# Designing a minibinder against a Streptomyces heme-binding protein

A phenylalanine sits in a leucine-rich loop of the target, a heme-binding protein from Streptomyces. Around it lie further loops and helices bearing both oily and charged side chains. A 92-residue minibinder meets this site with a four-stranded sheet.

Target sequence: MRGSVTVLDAGGHLLGFRRDDAAVLISGETSTRKAYTALQLDTPTADLVELVRPDGLFHTLPTALDRPLLFLAGGVPLHRDGRLIGAIGFGGGAPEQDHRIVTAAIAEADLA

Starting binder: MKKEDVAKKVLEKFGIDFDVAALEFDKEENYYFIQFIAYRENAKNYKSGEDVAEFVVYEVLGLSKSEVKELEFEEEVSESIVELVILAELEN

Predicted complex (target, then binder):
Amino acid sequence: MRGSVTVLDAGGHLLGFRRDDAAVLISGETSTRKAYTALQLDTPTADLVELVRPDGLFHTLPTALDRPLLFLAGGVPLHRDGRLIGAIGFGGGAPEQDHRIVTAAIAEADLA
Amino acid sequence: MKKEDVAKKVLEKFGIDFDVAALEFDKEENYYFIQFIAYRENAKNYKSGEDVAEFVVYEVLGLSKSEVKELEFEEEVSESIVELVILAELEN
């Protein structure tokens, strides 16, 4: 696993962060911003790409929040009993690979 | 330097109409983090993040190559958007 993983709680506070010894610094930033984005929109970042069509949606979302959103795949919200409890993000690979890593980790831990 | 100035210089150099979603410096880890996003129709000239990253860091921010320990980027090019994030770690 050549990247960084970030887990946030429902309030956006850090629950866990791990950076592999071989991971580049940017992966720490992207894993965290992907988790934050998935949490704020309760939507996997992989699915947000189609929501950013030229209607201007993302030009208004960053101004409505304290932090900018990141629309690279690899962020996924976490649910337990149908309730949003947090989010997980992975950075350092290609976005689609990052999404598959996170999705596999969620399935292995029986979280959604 | 302001996000609008960075966006303007990238537009002038590459013809890409990016919004700058983030322009940040992390004092504890000693790096810049810069985030660009554009609709695909406004980024038709986009070819690779490396050329944009080098221009932004060395020409727009004005950092010398000796000041930059590591220059990294991640990108996604989809049917809808181009997104580019850049990290420039500085020497001590």

Every structure and every effect on binding here is computed, and none is measured. Each variant is compared with the template, meaning the best design so far. Mutations always refer to the binder.

## Q35N

What happens when a glutamine on strand 2 is shortened to asparagine?

Prediction: The variant ranks worse. N35 still hydrogen-bonds to the backbone of the target's L69, but no longer rests against L70. Being one carbon shorter, it probably fits this loop less closely.

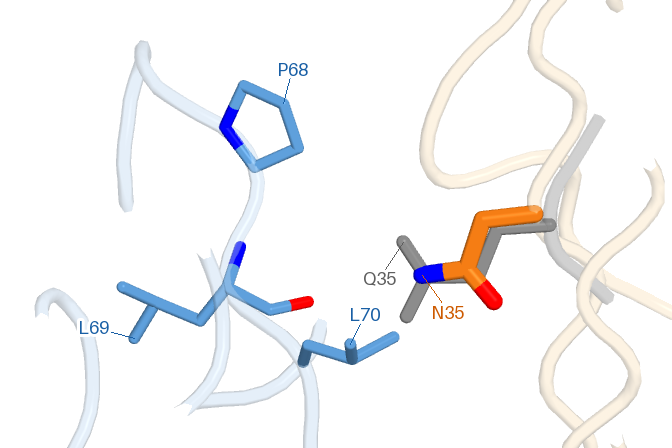
Q35N beside the target's P68, L69 and L70, with the old side chain gray, the new one orange and target residues blue. Each close-up shows one of several predicted models, with close polar atoms joined by dashes; a bond that most other predictions lack is treated as absent in the text.

## F73Y

Does adding a hydroxyl to this strand 3 ring matter?

Prediction: The ranking is about level, and the template stays. Either ring only grazes the target's I26, so the hydroxyl seems to have little to engage. The binder's E76 loses its hydrogen bond to target A73, and E83 its packing on target L72, at no evident cost.

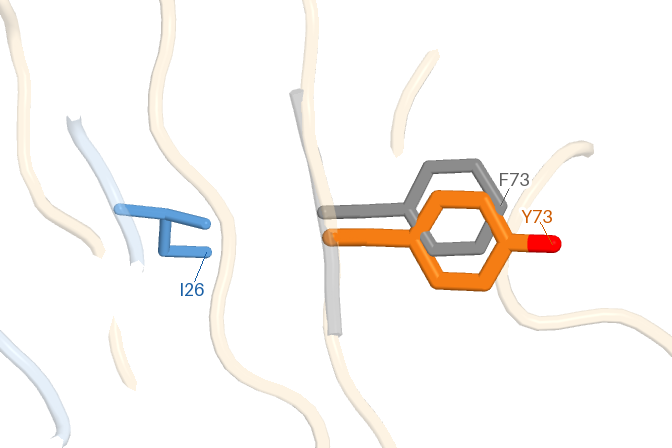
F73Y with the target's I26.

## D19Y and A21M

How does the design fare with two larger side chains on strand 1?

Prediction: The pair is expected to make a stronger binder and becomes the template. A21 hardly reaches the target's P68, whereas M21 settles against P62. Y19 brushes target F58 as well as the H59 that D19 skimmed, while the binder's Q35 slips off target L70. Added nonpolar contact may explain the gain, though neither mutation is tested alone.

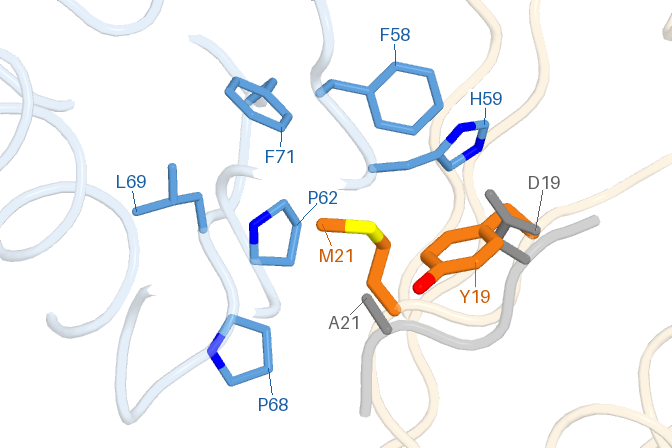
D19Y and A21M near the target's F58, H59, P62 and P68.

## E72W

What does tryptophan do in place of this strand 3 glutamate?

Prediction: Binding is predicted to diminish sharply. Both side chains lie against the target's V24, L25 and I26, but only glutamate hydrogen-bonds to the backbone of L25 and I26. These residues begin a helix, where free backbone NH groups welcome a carboxylate. An indole ring cannot supply that cap, which likely explains the loss.

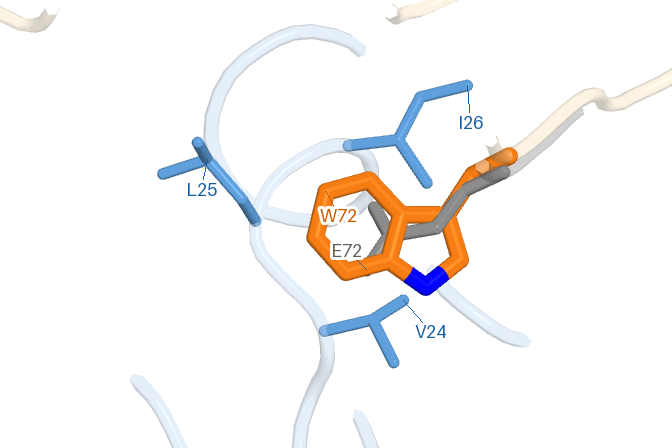
E72W against the target's V24, L25 and I26.

## Q35M

And if the strand 2 glutamine becomes methionine?

Prediction: This variant ranks far worse. M35 touches the target's R33, P68 and L70, but gives up the hydrogen bond to the L69 backbone. Together with the milder setback for asparagine, this suggests that the position needs an amide, preferably at glutamine's length.

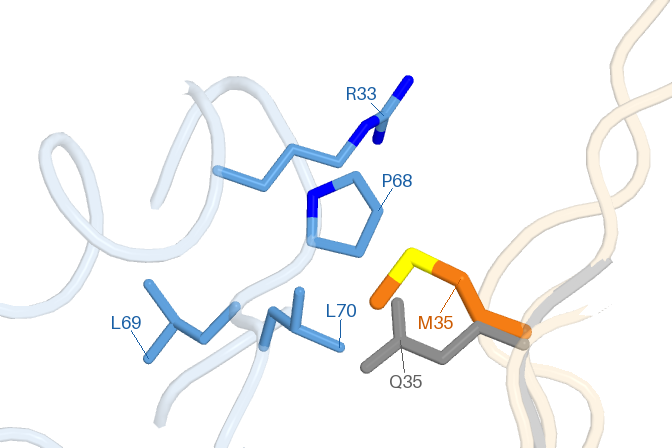
Q35M among the target's R33, P68, L69 and L70.

## E41D and L87I

What follows from two conservative swaps, in a loop and on strand 4?

Prediction: Predicted affinity is much lower. D41 loses E41's faint contact with the target's P54, while I87 keeps leucine's contacts with target L25 and I26 and adds E29. The binder's E74 gains a salt bridge to target K34, but E72 loses its hydrogen bond to the L25 backbone. Isoleucine's branching may disturb the neighboring helix cap, although E41D could share responsibility.

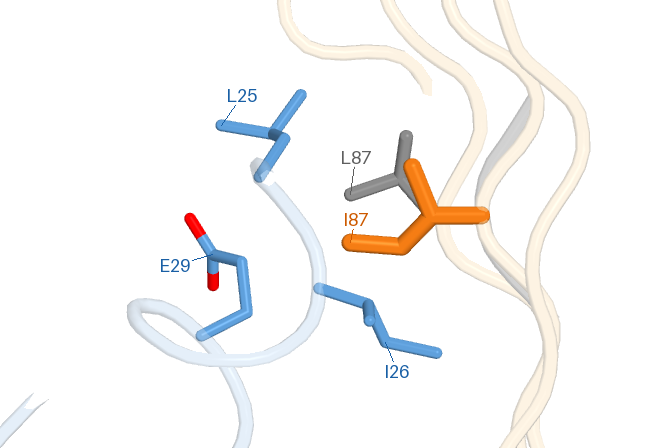
L87I beside the target's L25, I26 and E29.

## E76Q

What is the effect of trading an acid for its amide on strand 3?

Prediction: The mutation is predicted to boost binding, and it joins the template. Q76 retains the packing on the target's L72 and P95 and the hydrogen bond to the A73 backbone, and adds one to the F71 backbone. An amide can donate hydrogen bonds as well as accept them, and is easier to bury than a charge, so it plausibly suits this loop better. The binder's Q35 also returns to target L70, and I81 meets target V49.

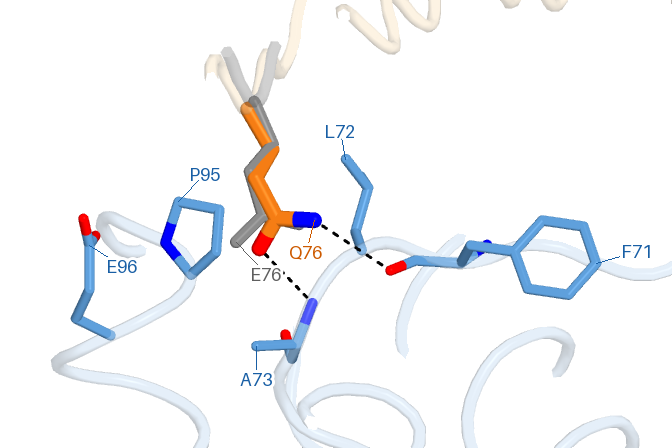
E76Q with the target's F71, L72, A73 and P95.

## I81G

What if a strand 4 isoleucine loses its side chain?

Prediction: Expected affinity is essentially unchanged, so I81 stays. Glycine gives up the contact with the target's V49 and makes no lasting replacement. That small hydrophobic contact appears to contribute little.

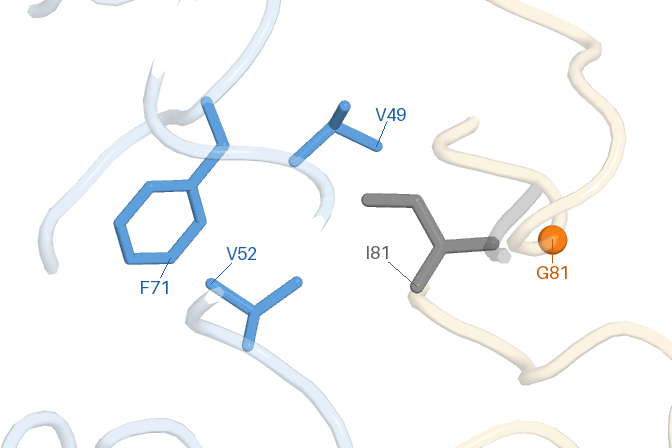
I81G near the target's V49, V52 and F71.

## F73L and E75Y

How does strand 3 respond to losing one aromatic ring and gaining another?

Prediction: The variant ranks about the same and is not adopted. Before and after, position 73 skims the target's I26, and position 75 its L72 and P95. Elsewhere, binder M21 reaches target F58, Y39 bonds to the target's P54 backbone, and E74 pairs with target K34. Q76 loses its bond to the target's F71 backbone, so gains and losses may cancel.

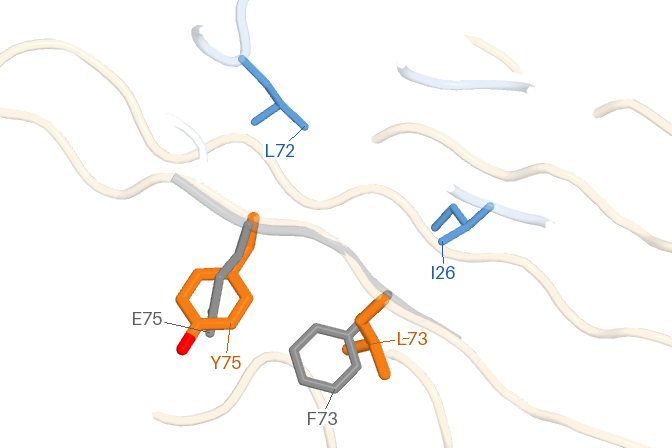
F73L and E75Y with the target's I26 and L72.

## I86N and L87F

What comes of placing asparagine and phenylalanine side by side on strand 4?

Prediction: A much weaker binder is expected. The variant has no reliable placement on the target, so its contacts cannot be read. In the template, L87 lies on the target's L25 and I26, while I86 scarcely meets I26. A ring might crowd that helix, or asparagine might destabilize the binder's sheet.

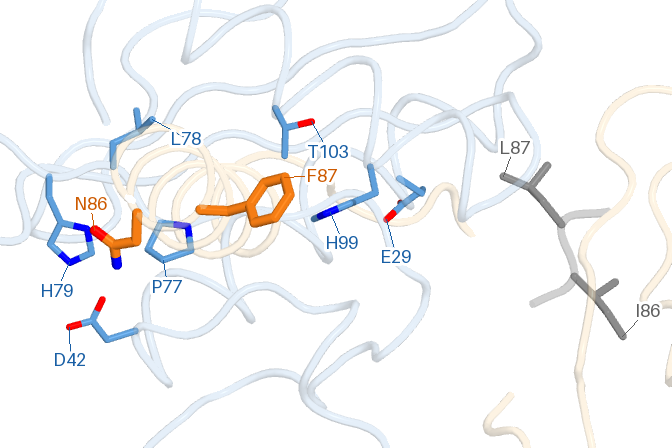
I86N and L87F laid onto the template's pose, with target residues including E29, P77, L78 and H79.

## D26K and E74L

How do lysine on strand 1 and leucine on strand 3 compare with two acids?

Prediction: The pair ranks far worse. K26 turns a repulsion from the target's E29 into a salt bridge, but sits near its positive R33. L74 packs on target I26 and L72 and escapes the like charge of D98, yet loses glutamate's hydrogen bonds to T30 and the G92 backbone. Those lost bonds are a plausible cause, though the two effects cannot be separated.

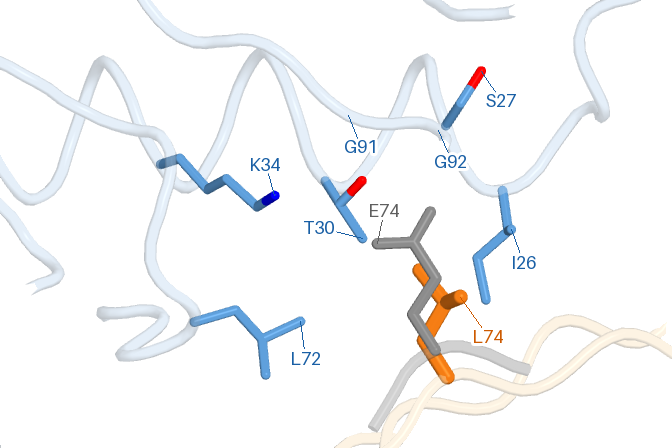
E74L surrounded by the target's I26, T30, L72 and G92.

## E75F and E83L

What happens when glutamates on strands 3 and 4 turn hydrophobic?

Prediction: Modelled affinity falls steeply. F75 has no persistent target contact, where E75 had only faint ones. L83 still touches the target's L70 and L72, but loses the packing on F71 and the hydrogen bonds to the F71 and L72 backbone. Binder E74 also leaves target T30 and I26, while S80 gains a bond to target E50. Since position 75 accepts tyrosine in another pairing, E83L is the likelier cause.

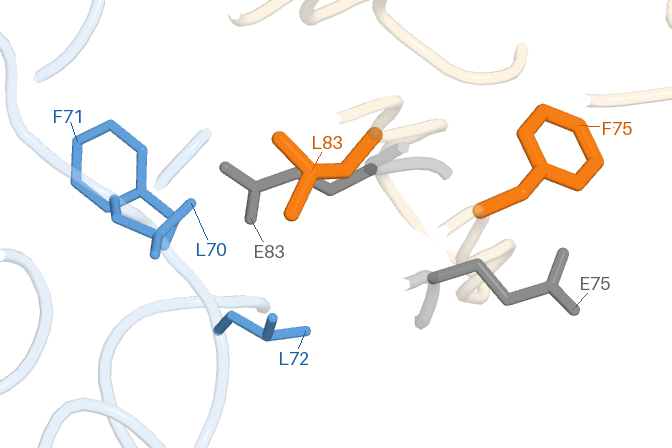
E75F and E83L beside the target's L70, F71 and L72.

## F73L

What does leucine at position 73 do by itself?

Prediction: It is predicted to diminish binding greatly. The binder shifts on the target, and L73 loses even the slight touch on target I26. So small a contact does not explain the result, especially as the same mutation is tolerated alongside E75Y. The effect of leucine here seems to depend on its neighbors.

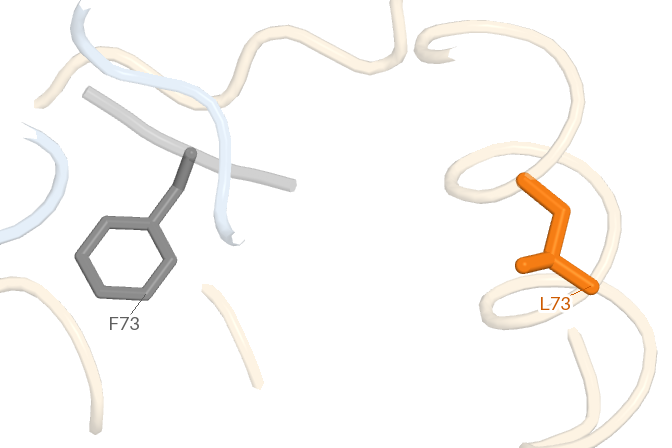
F73L, with the template laid onto the variant's pose and no target residue near enough to draw.

## E74A and L87G

What is the result of trimming side chains on strands 3 and 4?

Prediction: The variant ranks worse. A74 cannot hydrogen-bond to the target's T30 or G92, and G87 gives up the packing on target L25 and I26. The binder's Y31 also loses its bond to target E29, and Q35 its contact with target L70. The drop is milder than in the pairs containing E74L, L87I or L87F, hinting that a gap costs less than a misfit, though the partner mutations cloud the comparison.

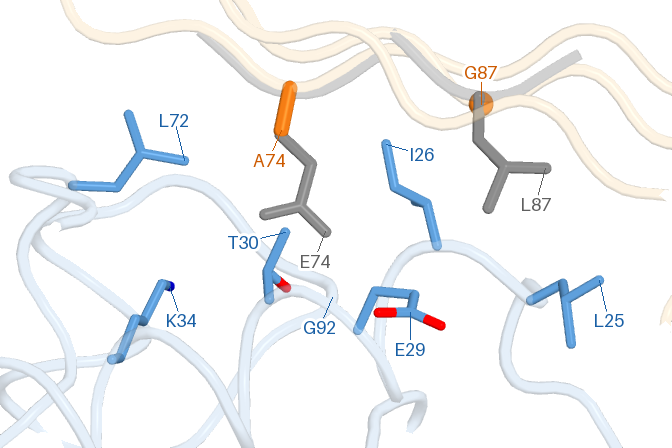
E74A and L87G with the target's L25, I26, T30 and G92.

## E72L and E75I

How do two aliphatic side chains fare in place of strand 3 glutamates?

Prediction: The computed ranking is far worse. No dependable arrangement of the complex emerges. Leucine, like tryptophan, cannot make E72's hydrogen bonds to the target's L25 and I26 backbone, which fits both outcomes. A contribution from E75I remains possible.

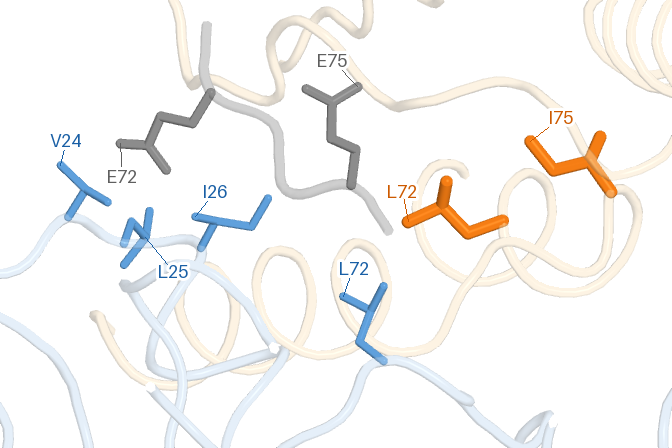
E72L and E75I laid onto the template's pose, beside the target's V24, L25, I26 and L72.

## M21V and V85I

What do two swaps among hydrophobic residues, on strands 1 and 4, achieve?

Prediction: The variant is expected to be a far weaker binder. Its position on the target is uncertain. In the template, M21 rests on the target's P68, and V85 on its I26 and L70. Valine may be too short at 21, or isoleucine too bulky at 85, but neither idea is tested separately.

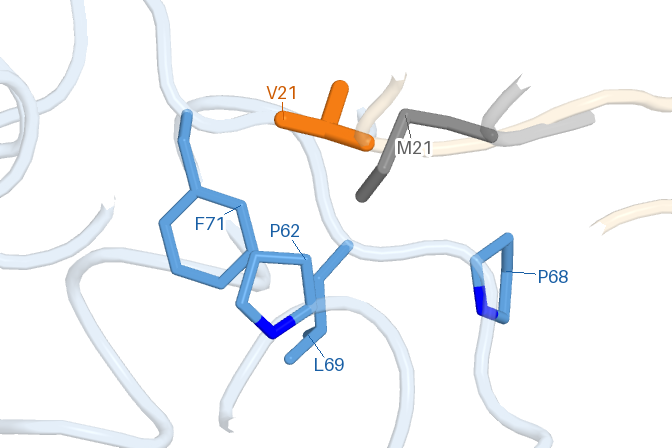
M21V near the target's P62, P68, L69 and F71.

## What this target wants

The best design carries D19Y, A21M and E76Q. It ranks far better than the start, and its interface is predicted with confidence.

Final binder: MKKEDVAKKVLEKFGIDFYVMALEFDKEENYYFIQFIAYRENAKNYKSGEDVAEFVVYEVLGLSKSEVKELEFEEQVSESIVELVILAELEN

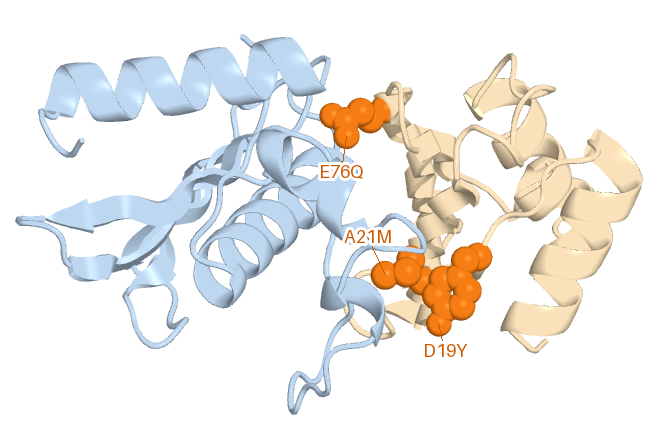
The final complex, with the target pale blue, the binder pale orange and side chains that differ from the start as orange spheres.

The predictions favor polar side chains that reach the target's exposed backbone, even where the surface looks oily. The clearest cases are glutamate at binder position 72 for the L25 and I26 helix end, glutamine at 35 for L69, and glutamine at 76 for F71 and A73. Paired mutations also support keeping glutamate at 83 for target F71 and L72, and at 74 for target T30 and G92.

Around these, the predictions favor closely fitted hydrophobic residues: leucine at 87 and valine at 85 against target I26, and methionine at 21, together with tyrosine at 19, by the target's P62 and P68. The evidence for these comes only from pairs. Position 81 tolerates glycine, while 73 is safest left aromatic.

Above all, the predictions argue against replacing a backbone-bonded acid or amide with a hydrophobic side chain, and against assuming that a conservative swap is harmless.